Client: The target is chloroplastic translation initiation factor IF-1: MKKQNLIDMEGIVTESPPNAMFRVCLDNGCQVPTHISGKIRRNYVRILPGDRVKVELSPYDLTKGRITYRFRNKRTSGTQQ

The starting antibody Fv, numbered sequentially along each chain, is: VH: EVQLVESGGGLVQPGGSLRLSCAASGFTFSDSAMSWVRQAPGKGLEWVSVIYDGGNTYYADSVKGRFTISRHNSKNTLYLQMNSLRAEDTAVYYCARLRSGFDVWGQGTTVTVSS VL: DIVMTQSPSFLSASVGDRVTITCRASQGIYSIFLAWYQQKPGKAPKLLIYAGSNLASGVPSRFSGSGSGTEFTLTISSLQPEDFATYYCQQLLNMASMTFGQGTKLEIK

Computed backbone of the complex, before any changes:
């Protein structure tokens, strides 16, 4: 089922427990549970604490957030102002 | 029909223990995040604990270290083990399913902690 | 923890009135992480609004949710007798600590 109101957000992975249910601190400080997307899993992308990721959320079930992309070697640059 | 039914409440002395149960039906329990929410007499709602479908658990500071949330997926049952109970734990305890809010609630079970 | 503060704590209104209840968060919240509940005496709470503005199943269209940042509102466009209840907002921003507002009791005038 494809939800039309999906929302993309960015954040930093804070927990990577063995059950592959990650905790991501979004850029606004929100902490959400996430799973990896099928694309991430099929491409054998490892997700570790400290990684910067894109998370897809649905307003219909916030417990089913999905990591869809891992940014490489880069923290989101904050404006220091 | 989606349904949650709590049980295990009762009268207990301070320092005592109780285990609450919540029987779930009408949905795929193993795919669902589940939570306990309590309400002291005449007071508002207080979130207590959550367990996600991956098994991750989180607790309100007021119960951390004393309460343990758990689930048995093949029995469609959520549990709350409450140890070292205090008078301020007196409340109706609700079982709830979490999605983008608590969209299904049980009827509640009453815990009274009193000498 | 994020503190959710509702105002007013207490509201008296008549059938047919437009009613607005405000929930203020101690820090900014994306509206997707905000929910509203209705609770009648002796009953479990019932989800009214999820993700800021979406009506839960079976909720009449006279209920609406709006807001962003630190201020969110629940509006009842034309109050009905069955709407006299206590209303709670909830933040789900920290899904490891999901706090409720203190509640707003809506009574018949």
């Amino acid at each position: 089922m494809k939800k039309q109101n999906l929302i993309d957000m960015e954040g930093i992975v804070t927990e990577s427990p063995p059950n592959a249910m990650f905790r991501v601190c979004l850029d606004n400080g929100c902490q959400v549970p996430t799973h990896i997307s099928g694309k991430i899993r099929r491409n054998y992308v490892r997700i570790l604490p400290g990684d910067r990721v894109k998370v897809e959320l649905s307003p219909y079930d916030l417990t089913k957030g999905r990591i869809t992309y891992r940014f490489r070697n880069k923290r989101t640059s904050g404006t220091q102002q | 029909e989606v349904q949650l039914v709590e049980s295990g409440g009762g009268l207990v002395q301070p320092g005592g223990s109780l285990r609450l149960s919540c029987a779930a039906s009408g949905f795929t329990f193993s795919d669902s995040a589940m939570s306990w929410v309590r309400q002291a007499p005449g007071k508002g709602l207080e979130w207590v604990s959550v367990i996600y479908d991956g098994g991750n658990t989180y607790y309100a500071d007021s119960v951390k270290g004393r309460f343990t949330i758990s689930r048995h997926n093949s029995k469609n049952t959520l549990y709350l083990q409450m140890n070292s109970l205090r008078a301020e734990d007196t409340a109706v305890y609700y079982c709830a399913r979490l999605r983008s809010g608590f969209d299904v609630w049980g009827q509640g079970t009453t815990v009274t902690v009193s000498s | 923890d994020i503190v959710m503060t509702q105002s007013p704590s207490f509201l008296s209104a008549s059938v047919g009135d437009r009613v607005t209840i405000t929930c203020r968060a101690s820090q900014g919240i994306y509206s997707i992480f905000l929910a509203w509940y209705q609770q009648k005496p002796g009953k479990a709470p019932k989800l009214l609004i999820y993700a800021g503005s979406n009506l839960a199943s079976g909720v009449p269209s006279r209920f609406s949710g709006s807001g962003s940042g630190t201020e969110f509102t629940l509006t009842i466009s034309s109050l009905q007798p069955e709407d006299f209840a206590t209303y709670y907002c909830q933040q789900l921003l920290n899904m490891a600590s999901m706090t409720f507002g203190q509640g707003t009791k809506l009574e018949i005038k």

Consultant: All structures and binding outcomes here are predictions, and none is measured.

Client: Is the mutant with light I32A and F33L going to bind the target worse?

Consultant: No, it is predicted to bind about equally. Light Ala32 still reaches target Ile7. Light Phe33 rests against target Cys30, Val32, Leu57 and Leu62, whereas leucine keeps only Leu62 and adds Ile7. Contacts also shift elsewhere, including a new hydrogen bond from heavy Tyr58 to target Arg23, so gains may offset losses. The starting design remains the current lead.

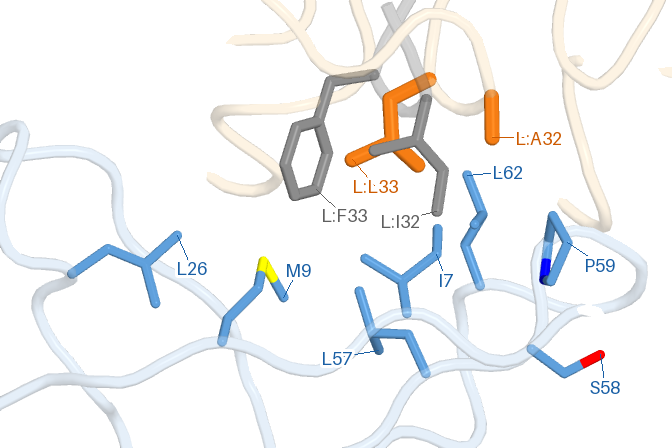
Light I32A and F33L near target Ile7, Leu57 and Leu62, with old side chains gray, new ones orange and target residues blue. In every panel, a dashed line is a polar contact in that particular model; a bond that most other predictions lack is treated as absent in the text.

Client: Is light A51L likely to hurt the interaction?

Consultant: Yes, the prediction is that it hurts, so alanine stays. In CDR-L2, light Ala51 sits against target Pro59. Leucine keeps that contact and reaches target Leu62, but neighbouring light Tyr50 loses target Tyr60. That loss may contribute, though the contacts give no clear explanation.

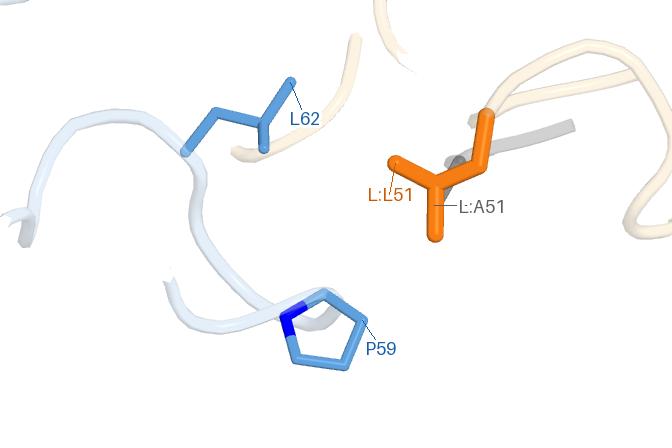
Light A51L beside target Pro59 and Leu62.

Client: Is the heavy L98N mutant worse at binding than the current lead?

Consultant: Yes, it is modelled as worse. Heavy Leu98 in CDR-H3 packs against target Thr63, while asparagine only grazes Thr63 and Asp61. A polar amide is probably a poor substitute for a hydrocarbon side chain against that threonine. Leucine is kept.

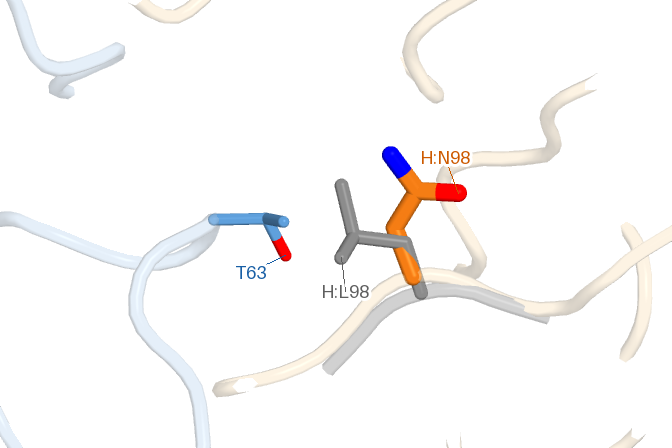
Heavy L98N beside target Thr63.

Client: Categorise light L93I with A96G: affinity-enhancing, affinity-reducing or affinity-neutral.

Consultant: Affinity-neutral, as computed. In CDR-L3, light Leu93 lies against target Cys30 and forms a backbone hydrogen bond with target Gln31. Isoleucine here only brushes that strand, at no evident cost. Light residue 96 hardly reaches target Arg23 as either alanine or glycine, so it has little contact to lose. Neither edit is adopted.

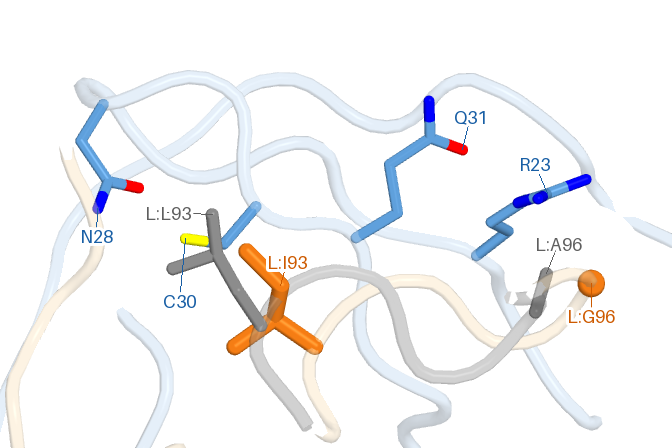
Light L93I and A96G near target Arg23, Cys30 and Gln31.

Client: Claim: the mutant with heavy Y58D and light L93I binds about as well as the current lead. True or false?

Consultant: False; it is predicted to bind better, and both edits carry forward. In CDR-H2, heavy Tyr58 hydrogen-bonds to target Glu15, whereas aspartate forms a salt bridge with target Arg23. Light Ile93 again loosens the contact with target Cys30 and Gln31, while light Met95 gains packing against Gln31. The new charge pair is the likelier cause, but neither edit is tested alone.

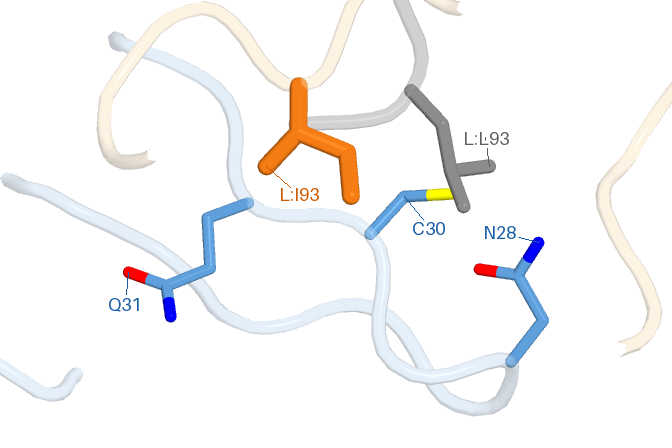
Light L93I near target Asn28, Cys30 and Gln31.

Client: Is the light A96W mutant going to bind worse?

Consultant: No, better, according to the prediction. Light Ala96 has no stable target contact in the current lead. Tryptophan spreads over target Arg23, Gln31 and Pro33, and its broad ring plausibly covers surface that alanine leaves bare. Nearby, the backbone bond from light residue 93 to target Gln31 returns, and light Asn94 also meets Gln31. Although a few CDR-L1 and framework contacts drop away, this mutant becomes the current lead.

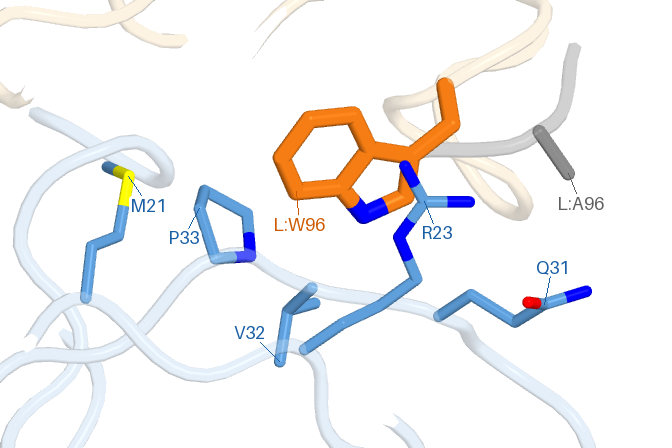
Light A96W near target Arg23, Gln31 and Pro33.

Client: Would light Y30F be likely to hurt the interaction?

Consultant: No, the modelled interaction stays about the same. In CDR-L1, both rings lean on target Met9, which suggests that the tyrosine hydroxyl adds little. The current lead is unchanged.

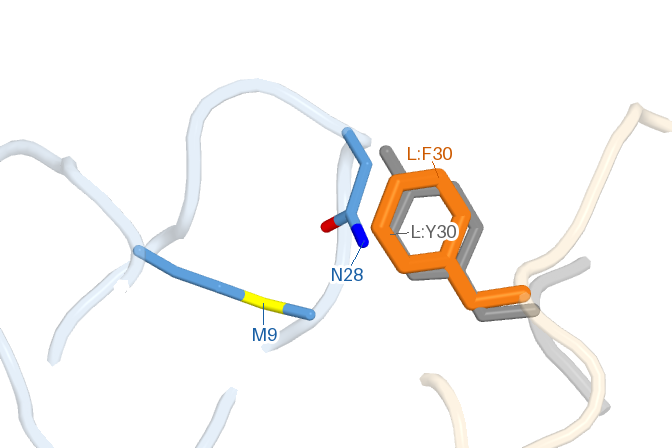
Light Y30F beside target Met9 and Asn28.

Client: Is the mutant with heavy R99D and S100E worse at binding than the current lead?

Consultant: Yes, it is predicted to be far worse, and is dropped. Heavy Arg99 packs against target Asp61 and bonds backbone to backbone with target Leu62. Heavy Ser100 hydrogen-bonds to the target backbone from Pro59 through Leu62. The mutant cannot be placed reliably on the target, so its contacts are unknown. Two carboxylates near Asp61 and backbone oxygens may be repelled, and glutamate cannot donate hydrogen bonds as serine's hydroxyl does, but neither edit can be singled out.

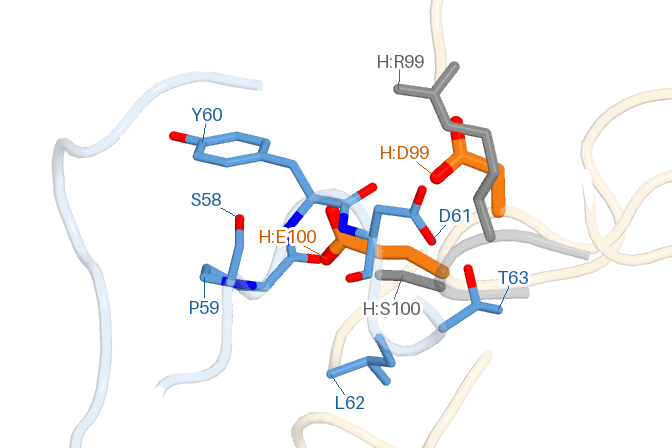
Heavy R99D and S100E, overlaid on the earlier design's pose, beside target Ser58 through Thr63.

Client: Is light Y30T affinity-enhancing, affinity-reducing or affinity-neutral?

Consultant: Affinity-enhancing in the prediction, so it joins the current lead. Light residue 30 gives up its packing against target Met9 and hydrogen-bonds to target Asn28. Threonine holds its hydroxyl close to the backbone, which seems to suit this spot better than either aromatic ring.

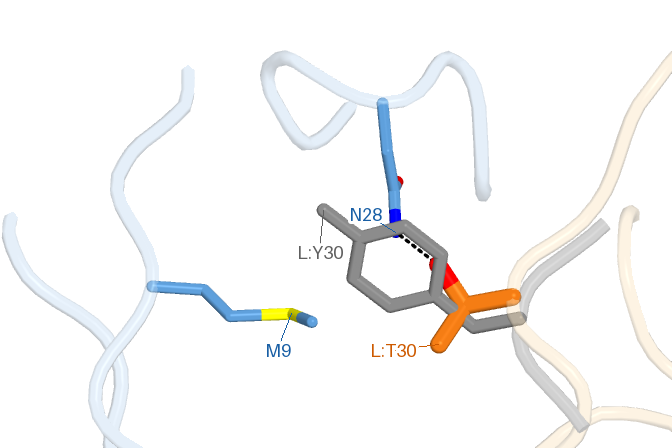
Light Y30T beside target Met9 and Asn28.

Client: Claim: the heavy Y52W mutant and the current lead bind about equally. True or false?

Consultant: True, about equally, as modelled. Either ring in CDR-H2 covers target Met21, Pro33 and Thr63. With tryptophan, heavy Asn56 gains a hydrogen bond to the backbone of target Pro18, while heavy Asp53 loses one to target His35. It looks like an even exchange, and tyrosine stays.

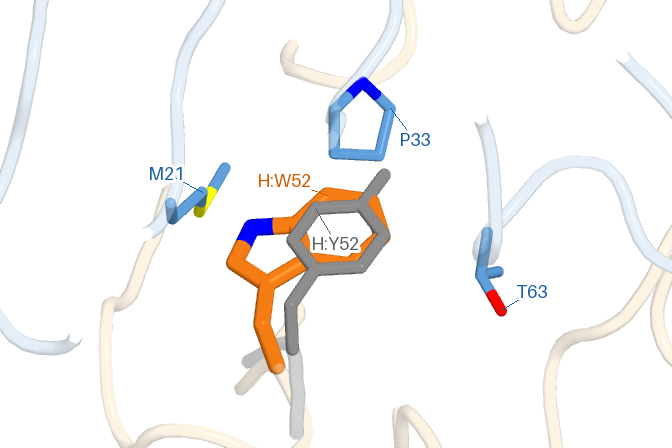
Heavy Y52W near target Met21, Pro33 and Thr63.

Client: Is the heavy D31G mutant going to bind worse?

Consultant: No, it is expected to bind about equally. This CDR-H1 residue hydrogen-bonds to target Lys64 through its backbone, which glycine does too. The acidic side chain appears dispensable, but the edit is not taken up.

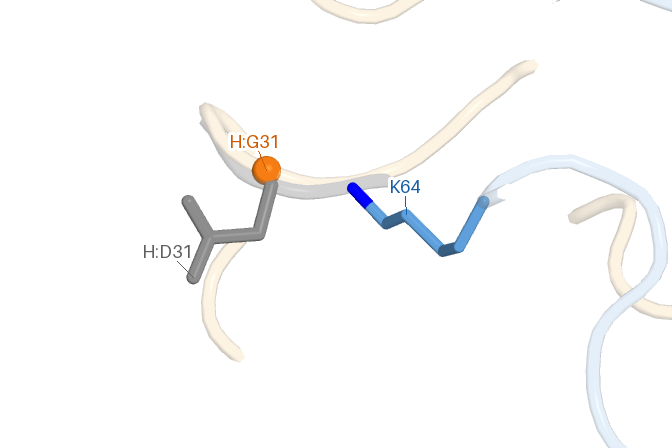
Heavy D31G beside target Lys64.

Client: Is light W96S likely to harm the interaction?

Consultant: Yes, the predicted harm is large. Serine only skims target Arg23, giving up the ring's packing across Arg23, Gln31 and Pro33. Light Asn94 also loses target Gln31, and light Met95 loses target Thr63. This suggests that tryptophan both covers the target and steadies its loop. It is retained.

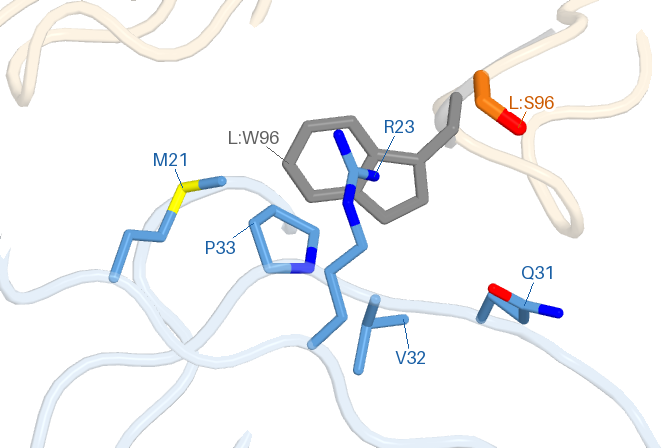
Light W96S near target Arg23, Gln31 and Pro33.

Client: Does heavy Y52W with D53N bind worse than the current lead?

Consultant: No, it is computed to be equivalent. Heavy Trp52 again keeps the tyrosine's partners. Heavy Asp53 has a salt bridge to target Lys64 and a hydrogen bond to target His35, while asparagine retains only a faint touch on Lys64. Since Y52W alone is also neutral, those polar links seem to add little, at least beside tryptophan. Neither edit is kept.

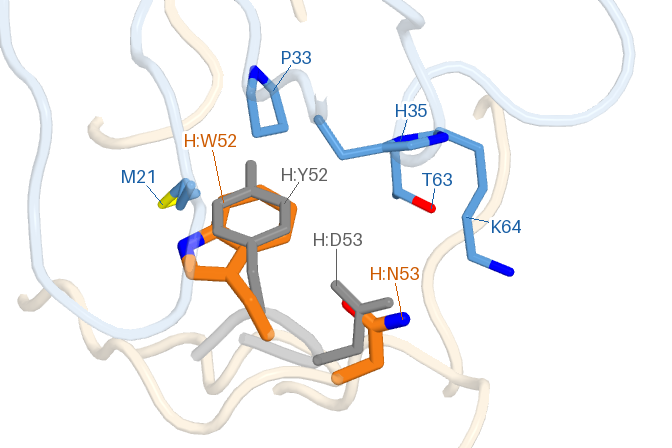
Heavy Y52W and D53N near target Met21, Pro33, His35 and Lys64.

Client: Categorise light F33D: does it enhance affinity, reduce it or leave it alone?

Consultant: It leaves predicted affinity about the same. Light Phe33 touches target Cys30, Val32 and Leu62, and aspartate keeps only Cys30. Light Thr30 gains packing against target Asn28, while light Ala51 loses target Pro59. The contacts do not explain why a charge is tolerated beside this nonpolar patch. Phenylalanine remains.

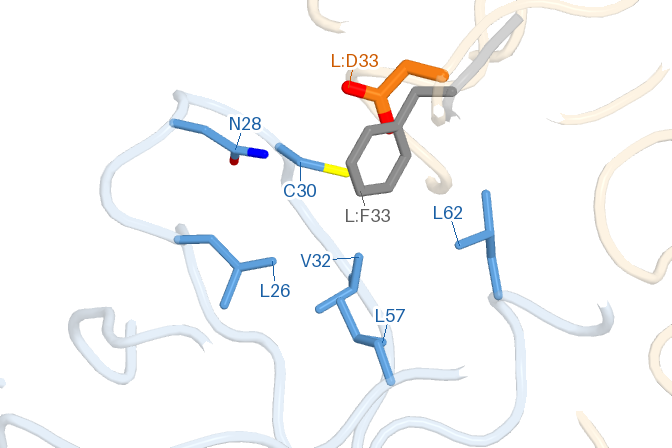
Light F33D near target Cys30, Val32 and Leu62.

Client: Claim: the light I93W mutant and the current lead bind about equally. True or false?

Consultant: True, by the prediction. Tryptophan preserves the packing against target Cys30 and the backbone bond to target Gln31, and extends to target Asn28 and Gly29. That added contact brings no evident benefit, perhaps because the ring stays partly exposed. Isoleucine stays.

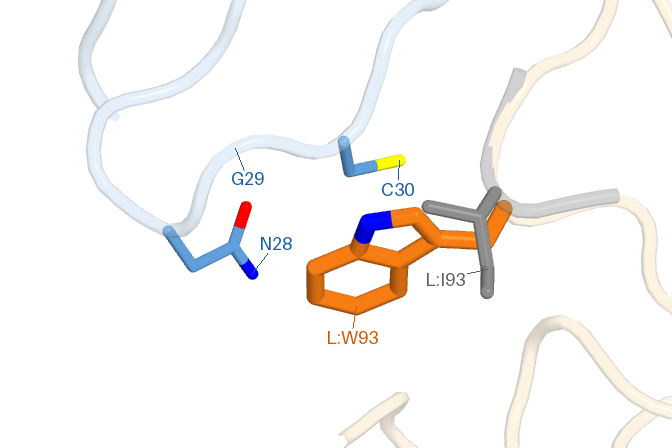
Light I93W beside target Asn28, Gly29 and Cys30.

Client: Is the light M95T mutant going to bind worse?

Consultant: Yes, far worse, as modelled. Light Met95 bonds to the backbone of target Gln31 and nestles among target Val32, Pro33, Leu62 and Thr63. Threonine keeps only Pro33. Methionine's long, flexible, nonpolar side chain appears to bridge the target's strand and loop, a span that short, branched threonine cannot cover. Methionine is kept.

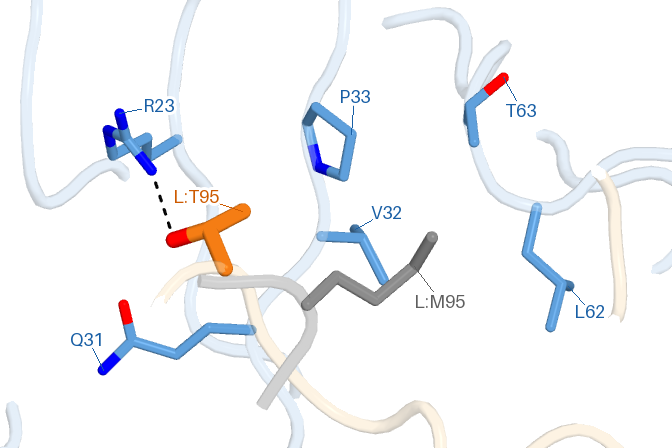
Light M95T among target Gln31, Val32, Pro33, Leu62 and Thr63.

Client: Are heavy D31S and light W96E together likely to hurt the interaction?

Consultant: Yes, they are expected to hurt it badly, and both are discarded. Heavy Ser31 keeps the backbone bond to target Lys64. Light Glu96 forms a salt bridge with target Arg23, but the tryptophan's packing disappears, as does the backbone bond from light Met95 to target Gln31. Given heavy D31G and light W96S, losing the ring is the probable cause, although this mutant does not separate the edits.

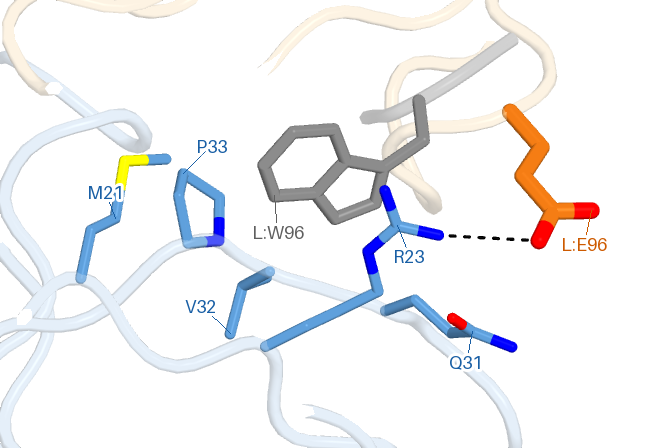
Light W96E near target Arg23, Gln31 and Pro33.

Client: Is the light A51Y mutant worse at binding than the current lead?

Consultant: No, it is predicted to be equivalent. Tyrosine keeps target Pro59 and adds target Ile7 and Leu62, while light Ile32 loses its own contact with Ile7. Size alone therefore seems not to explain the leucine result, though the surrounding design has changed since then. Alanine stays.

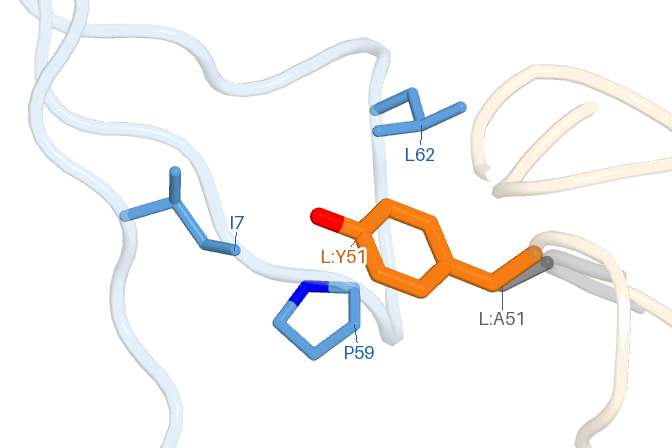
Light A51Y near target Ile7, Pro59 and Leu62.

Client: Which design is best overall?

Consultant: The one carrying heavy Y58D with light Y30T, L93I and A96W. It is predicted to bind far better than the start, with a confidently modelled interface. Its sequence is: VH: EVQLVESGGGLVQPGGSLRLSCAASGFTFSDSAMSWVRQAPGKGLEWVSVIYDGGNTDYADSVKGRFTISRHNSKNTLYLQMNSLRAEDTAVYYCARLRSGFDVWGQGTTVTVSS VL: DIVMTQSPSFLSASVGDRVTITCRASQGITSIFLAWYQQKPGKAPKLLIYAGSNLASGVPSRFSGSGSGTEFTLTISSLQPEDFATYYCQQLINMWSMTFGQGTKLEIK

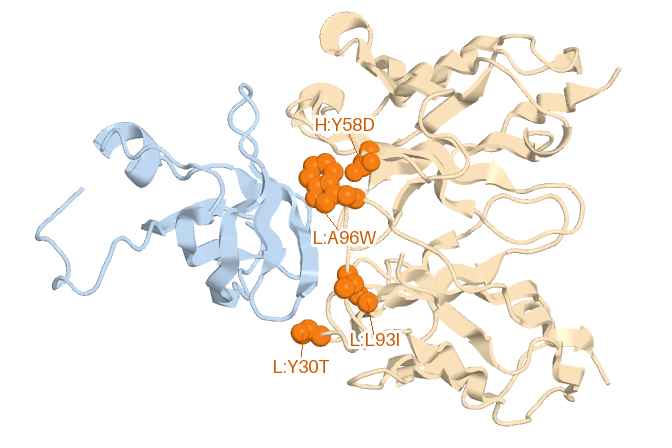
The whole final complex, with the target pale blue, the binder pale orange and side chains that differ from the start as orange spheres.

Client: What does this target want from a binder?

Consultant: The predictions favor broad packing from CDR-L3 around the target strand from Gln31 to Pro33. That means a large aromatic ring at light 96 and a long nonpolar side chain at light 95. Along the target loop from Pro59 to Thr63, they favor hydrophobic heavy Leu98 and the heavy Arg99 and Ser100 pair, with its hydrogen bonds to the target backbone. They also favor a short hydrogen-bonding residue at light 30 facing target Asn28, and probably an acid at heavy 58 facing target Arg23.

Heavy 31, 52 and 53 and light 32, 33 and 93 tolerate the substitutions tried, so more contacts need not mean stronger predicted binding. The predictions argue against small or acidic residues in place of light Trp96, even with a salt bridge on offer. They also disfavor threonine at light 95, leucine at light 51, asparagine at heavy 98, and paired acids at heavy 99 and 100.